The target is the transcription-repair coupling factor of Spirosoma, possibly a single domain of it.

Target sequence: MFVHTVFFWLRHPESQDDHQALRAGLEGLKSITDITTAYVGTPAETRRPVIDHSYDFALTLVFADKAAHDAYQVHPGHLAFVDKCSHLWERVQIYDAVS

Starting nanobody, numbered sequentially along the chain: QVQLVESGGGLVQAGGSLKVSCAASGRSFSEYSMAWFRQAPGKEREFVSGIGTLGMTLYADSVKGRFTISRDNTKNTVSLQMDSLKPEDTAVYYCAAIPPYGLNIYEPEDYDYWGQGTQVTVSS

In silico complex, binder last:
């Protein structure tokens, strides 16, 4: 399994329109066929020093292997998402893991 | 591999216009998102403008309405038309390329390919 986890920080976290636009873009990614499992979320209500809750959205994508992940990265749906939505965030952090 | 070469920099008076261009060579230019960054003396490199493979454009707030980015995939070029230039626009302007799935478009560290830069100087 290849697990692709992405955290997004909005440029304007006070903007409801930007929140809605990014959520819609992220939910649209779930239709890409190379993805085995997909979750779109916001910070949970957990508060310990080791918990980073400063992000606005979390995306978790599970792929069968690295090849499926690499196919996703160049998929027209993903490319359209990046092109349309990348102005919404100021920062992105990615963690890729294998099992 | 993509090699990037900027041109068109120079000296211009405040309120003037200048066009900088970036010629790309090597493999498929059309597969990359392109951006312009600039660096003034003593400052960090900062995002100016970007253009995606599907043609979506982005501008830093400081240049919106004054600068226009365009790309020509048949000539493998990206251009930045700079109008209403101000002394604070004085910088070395760099062309950069990132895979279209690159997410930190405002961050210079995430870009794979860079040109050598072209100096733009705006006199008051």
């Amino acid at each position: 399994m290849f697990v692709h986890t992405v955290f997004f920080w909005l440029r304007h976290p006070e903007s409801q329109d930007d929140h809605q636009a990014l959520r819609a873009g992220l939910e649209g990614l779930k239709s890409i066929t190379d993805i085995t499992t997909a979750y779109v979320g916001t910070p949970a209500e957990t508060r310990r020093p080791v918990i980073d809750h400063s992000y606005d959205f979390a995306l978790t994508l599970v792929f069968a292997d690295k090849a499926a992940h690499d196919a996703y990265q160049v998929h027209p749906g993903h490319l359209a998402f990046v092109d349309k939505c990348s102005h919404l965030w100021e920062r992105v952090q990615i963690y890729d893991a294998v099992s | 591999q993509v090699q990037l070469v900027e041109s068109g920099g120079g000296l211009v008076q405040a309120g003037g216009s200048l066009k900088v261009s970036c010629a790309a060579s090597g493999r498929s230019f059309s597969e990359y998102s392109m951006a312009w960054f600039r660096q003034a003396p003593g400052k960090e490199r900062e995002f100016v403008s970007g253009i995606g493979t599907l043609g979506m454009t982005l501008y830093a707030d400081s240049v919106k309405g004054r600068f226009t980015i365009s790309r020509d995939n048949t000539k493998n070029t990206v251009s930045l038309q700079m109008d209403s230039l101000k002394p604070e626009d004085t910088a070395v302007y760099y062309c950069a390329a990132i895979p279209p799935y690159g997410l930190n478009i405002y961050e210079p560290e995430d870009y794979d390919y860079w040109g050598q830069g072209t100096q733009v100087t705006v006199s008051s």

All structures and binding effects described here come from computation rather than experiment.

## Variant 1: position 106

Changing Y to A at position 106, in the binder's CDR3, made computed binding go down sharply. The tyrosine had rested against R11 in a target loop, and without it no reliable binding geometry emerged. A methyl group probably could not replace the ring's broad contact with arginine. The starting design remained the template, the best design so far and the basis for further edits.

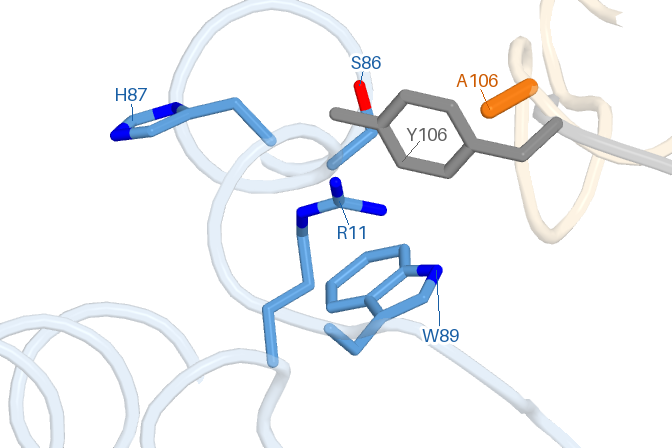
Y to A at position 106, overlaid on the earlier pose near target R11 and W89, with the old side chain gray, the new one orange and target residues blue. Only one of the repeated predictions is pictured each time, with dashes for its possible hydrogen bonds; some don't hold up in repeat predictions, and the text doesn't count them.

## Variant 2: positions 106 and 107

Two CDR3 edits, Y to V at position 106 and E to D at position 107, were predicted to be strongly deleterious and were discarded. The model could not place this variant confidently. Binder E107 had made no stable contact, so losing the ring beside target R11 was the likelier cause.

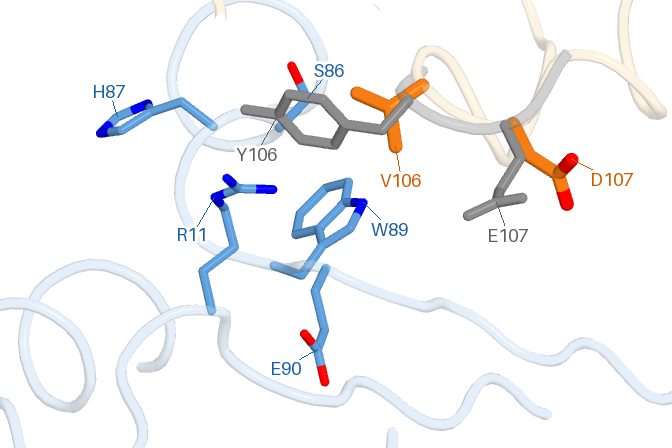
Y to V at position 106 and E to D at position 107, overlaid on the earlier pose near target R11 and E90.

## Variant 3: positions 103, 105 and 106

With L to F at position 103, I to V at position 105 and Y to H at position 106, the modelled interface deteriorated greatly. Binder L103 had nestled among target V82, W89 and V92, while I105 met target S86 and Y106 met target R11. With three CDR3 contacts altered and no dependable pose, no single edit could be blamed. The template was retained.

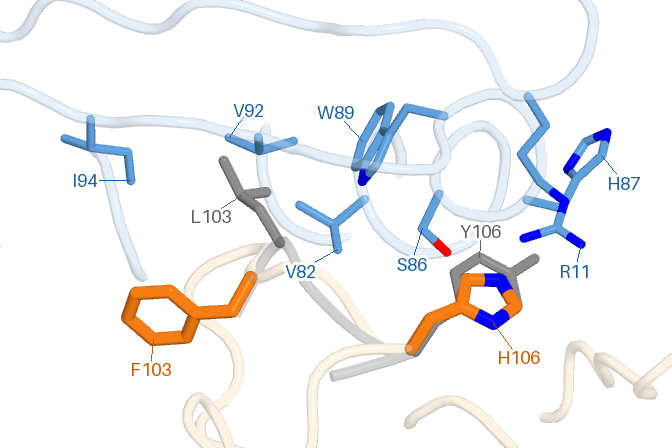
L to F at position 103 and Y to H at position 106, overlaid on the earlier pose near target R11, V82, W89 and V92.

## Variant 4: position 102

Predicted affinity increased when G was changed to A at position 102 in CDR3. Both residues only grazed target V82, and binder Y106 lost its packing against target R11, so the contacts did not explain the gain. Alanine restricts the backbone more than glycine and may have steadied the loop. This variant became the template.

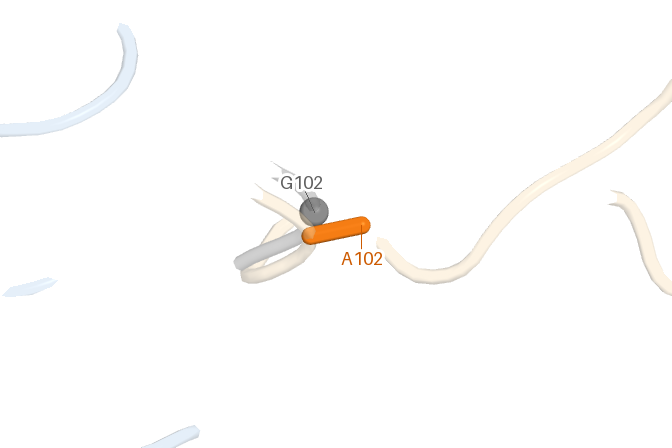
G to A at position 102, with no target residue near enough to be drawn.

## Variant 5: positions 54, 58 and 103

Combining L to V at position 54, L to N at position 58 and L to F at position 103 decreased predicted affinity steeply. In CDR2, L54 had covered target A80 and D83, and L58 had touched target H87. Binder L103 now lay against target F8, W89 and V92. The pose became uncertain, perhaps through reduced helix coverage or crowding at position 103, and the edits were dropped.

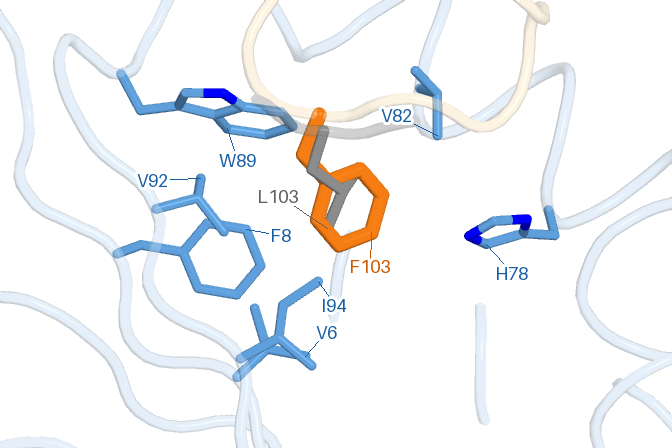
L to F at position 103, with target F8, W89 and V92.

## Variant 6: positions 58 and 106

A variant with L to H at position 58 and Y to N at position 106 was predicted to bind more weakly and was set aside. Binder H58 kept the contact with target H87 and added packing and a hydrogen bond to target S86. However, the template's Y106 had hydrogen-bonded to target R11, whereas the shorter asparagine only brushed target R11 and E90. Either edit could have contributed.

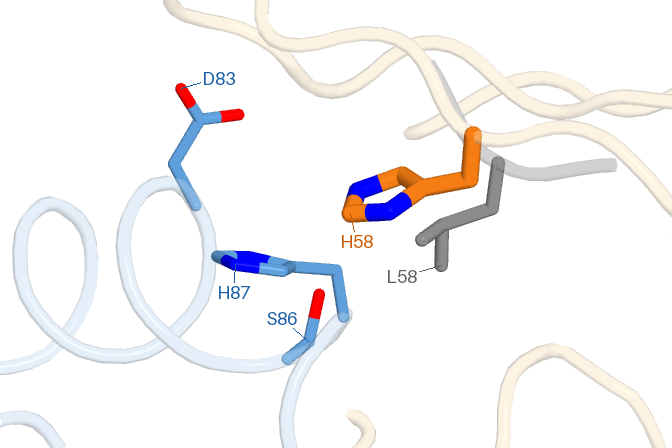
L to H at position 58, with target S86 and H87.

## Variant 7: positions 54, 56 and 101

Computed binding went far down with L to I at position 54, M to F at position 56 and Y to R at position 101. Binder L54 and M56 had flanked target D83, with M56 hydrogen-bonding to it through its backbone, and Y101 had lain against target Q73 and V74. The new shapes and charge may have fitted these helical surfaces poorly, but no trustworthy pose showed how. The template stood.

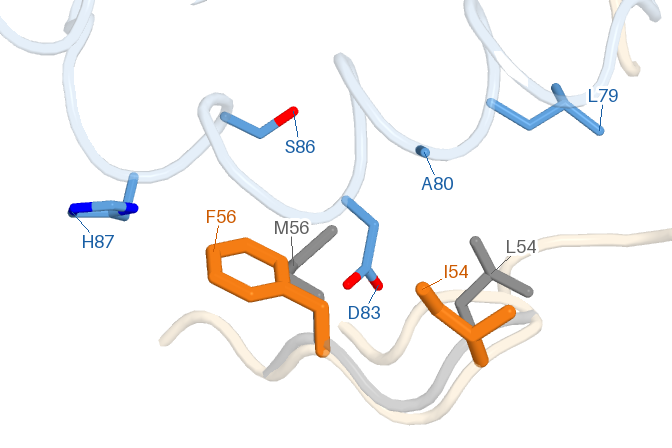
M to F at position 56 and L to I at position 54, overlaid on the earlier pose near target A80 and D83.

## Variant 8: position 99

Changing P to A at position 99 in CDR3 was predicted to be roughly neutral. Neither residue contacted the target steadily, and although binder Y106 regained its packing against target R11, there was no clear benefit. Proline's rigidity seemed dispensable here, but the template kept P99.

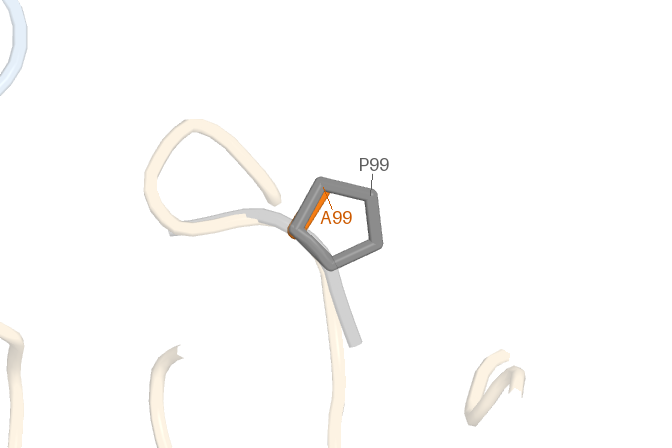
P to A at position 99, with no target residue within drawing range.

## Variant 9: positions 55, 58 and 103

Together, G to D at position 55, L to F at position 58 and L to V at position 103 were predicted to be highly deleterious. No convincing complex was obtained. Binder G55 had sat at the edge of target D83, where another carboxylate could be repelled, and valine may have fallen short of target F8, W89 and V92. The larger ring facing target H87 could not be judged separately. None was kept.

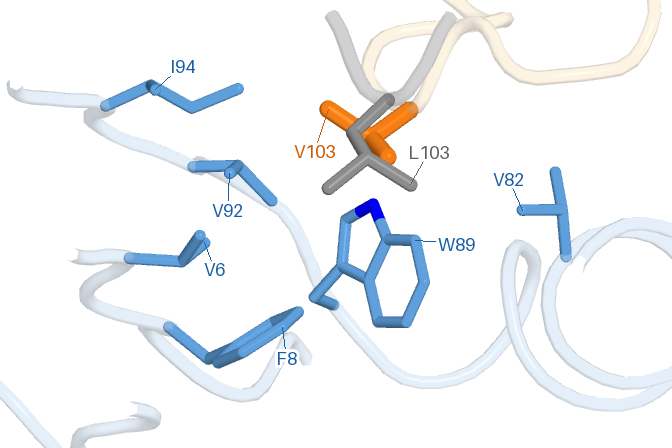
L to V at position 103, with target F8, W89 and V92.

## Variant 10: positions 58, 101 and 106

The edits L to F at position 58, Y to F at position 101 and Y to P at position 106 caused a large decrease in predicted affinity and were rejected. The binder's placement was unreliable. The original residues had contacted target H87, Q73 and V74, and R11, respectively. Proline removed the side chain that hydrogen-bonded to R11 and may also have distorted CDR3.

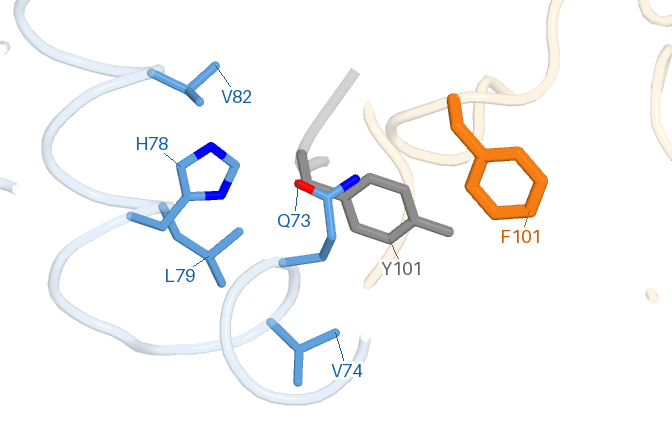
Y to F at position 101, overlaid on the earlier pose near target Q73 and V74.

## Variant 11: positions 56 and 104

The modelled interface improved with M to S at position 56 and N to Q at position 104. Serine kept methionine's packing and backbone hydrogen bond to target D83, and added bonds to that residue's side chain and backbone. A small hydroxyl-bearing residue is a natural partner for aspartate. Binder Q104 lost asparagine's hydrogen bond to the target V92 backbone, but L103 gained contact with target V6. The contacts pointed toward serine, though neither edit was tested alone. Both entered the template.

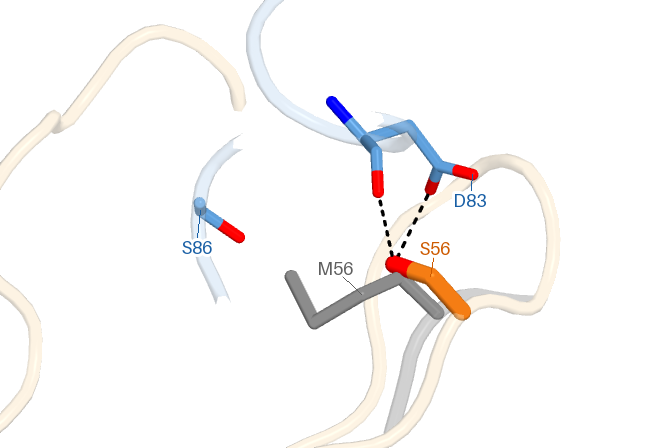
M to S at position 56, with target D83 and S86.

## Variant 12: position 104

After a change of Q to T at position 104, the binder was predicted to bind much more weakly. Glutamine had only skimmed target R91 and V92, so lost contacts hardly explained why the pose became uncertain. Unlike asparagine and glutamine, threonine branches next to the backbone, which may have disturbed the loop beside binder L103. Q104 stayed.

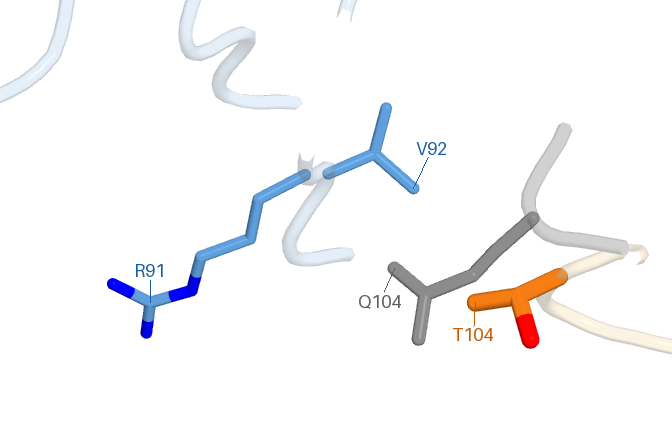
Q to T at position 104, overlaid on the earlier pose near target R91 and V92.

## Variant 13: positions 101 and 106

Computed binding went down with Y to E at position 101 and Y to W at position 106. Glutamate still touched target Q73 but lost V74, a nonpolar partner presumably better suited to a ring. Tryptophan lay against target W89 and E90 instead of hydrogen-bonding to R11. The new packing apparently did not offset the losses, and both tyrosines remained in the template.

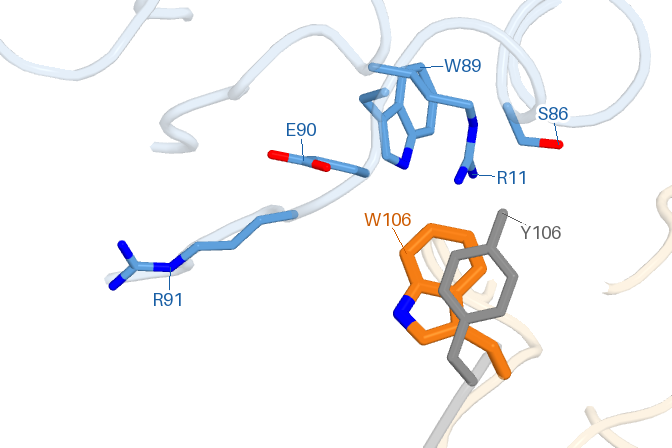
Y to W at position 106, with target R11, W89 and E90.

## Variant 14: position 56

Replacing S with T at position 56 decreased predicted affinity. Threonine still touched target D83 but retained only one of serine's hydrogen bonds, losing even the binder backbone bond that methionine had made. Its branching methyl group probably disturbed the local geometry, so serine was kept.

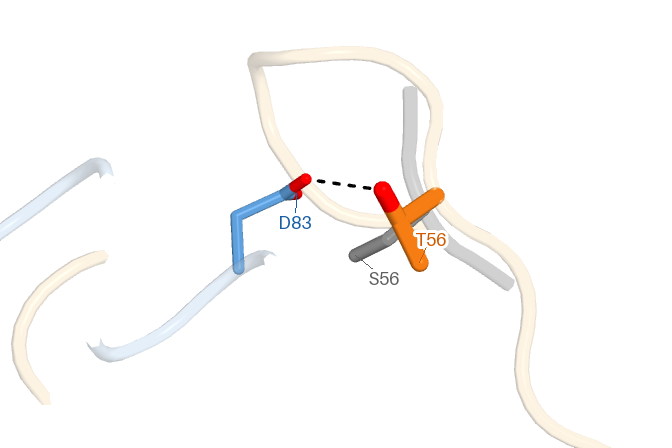
S to T at position 56, with target D83.

## Variant 15: positions 54 and 103

With L to M at position 54 and L to V at position 103, the modelled interface deteriorated severely. Binder L54 had contacted target A80 and D83, with a backbone hydrogen bond to the latter. Binder L103 had reached target V6, F8, W89 and V92 and bonded to W89 through its backbone. Valine may have underfilled this hydrophobic pocket, but the pose was doubtful and methionine could share the blame. The template was unchanged.

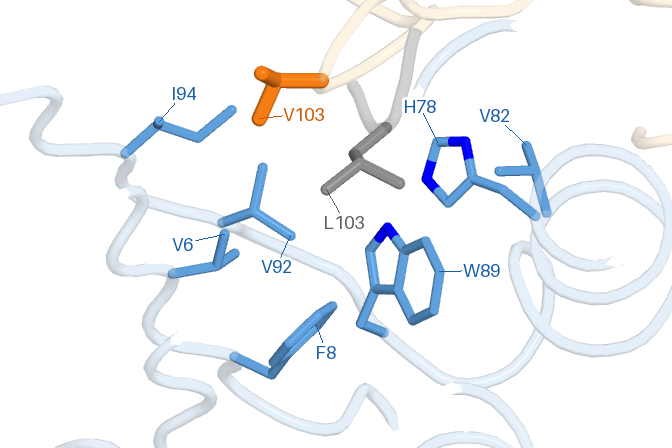
L to V at position 103, overlaid on the earlier pose near target V6, F8, W89 and V92.

## Variant 16: positions 52, 100 and 112

The combination of G to F at position 52, P to I at position 100 and D to L at position 112 was predicted to be beneficial. In CDR2, glycine had scarcely reached target D83, whereas phenylalanine covered target V82 and S86, plausibly filling an empty space. In CDR3, I100 kept proline's contact with target L79, and position 112 still made no steady contact. Binder L54 gained target L79 and G55 gained a backbone hydrogen bond to target D83, while Y101 lost target V74. The edits could not be credited individually, and all three joined the template.

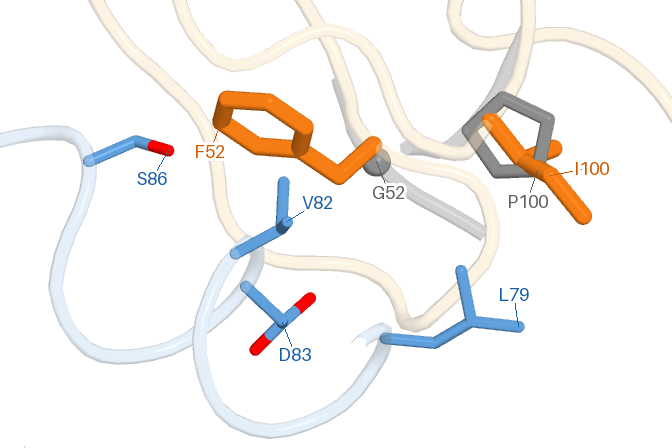
P to I at position 100 and G to F at position 52, with target L79, V82, D83 and S86.

## Variant 17: position 58

On its own, L to H at position 58 made computed binding go down. As in variant 6, histidine kept the contact with target H87 and added packing and a hydrogen bond to target S86. The cost of shielding a polar ring from water may have outweighed that bond. Leucine was retained.

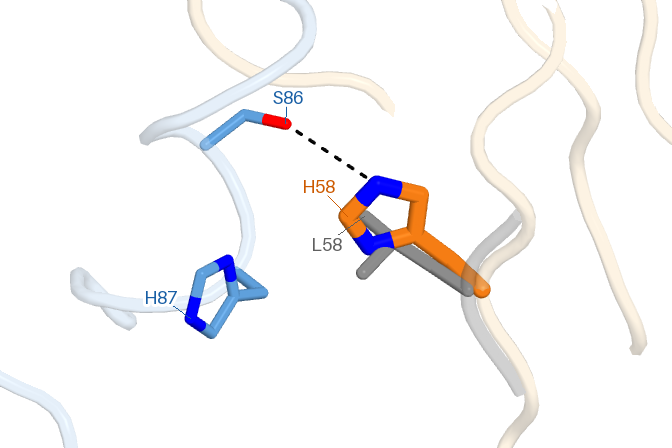
L to H at position 58, with target S86 and H87.

## The final design and the target's preferences

The best design was variant 16, which carried F52, S56, I100, A102, Q104 and L112. It had a confidently modelled interface and was predicted to bind far more tightly than the starting nanobody.

Final sequence: QVQLVESGGGLVQAGGSLKVSCAASGRSFSEYSMAWFRQAPGKEREFVSGIFTLGSTLYADSVKGRFTISRDNTKNTVSLQMDSLKPEDTAVYYCAAIPIYALQIYEPEDYLYWGQGTQVTVSS

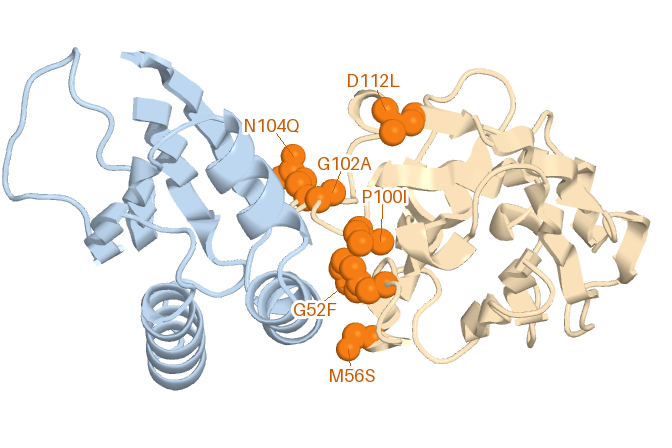
The final complex, with the target pale blue, the binder pale orange and side chains that differ from the start as orange spheres.

Along the target's helical face, the predictions favored nonpolar side chains: binder F52 over target V82 and S86, L54 and I100 against target L79, and L58 against target H87. Target D83 was best served by binder S56 and backbone hydrogen bonds from positions 55 and 56. Binder Y101 met target Q73.

In CDR3, the predictions favored leucine at position 103 for the pocket of target V6, F8, W89 and V92, and tyrosine at position 106 for target R11. Alanine was preferred to glycine at position 102. An amide side chain suited position 104, where the final Q104 hydrogen-bonded to the target V92 backbone.

The single edits to avoid were threonine at position 56 or 104, histidine at position 58 and alanine at position 106. Every variant that replaced binder L54, Y101 or L103 also lowered predicted affinity, though always alongside other edits.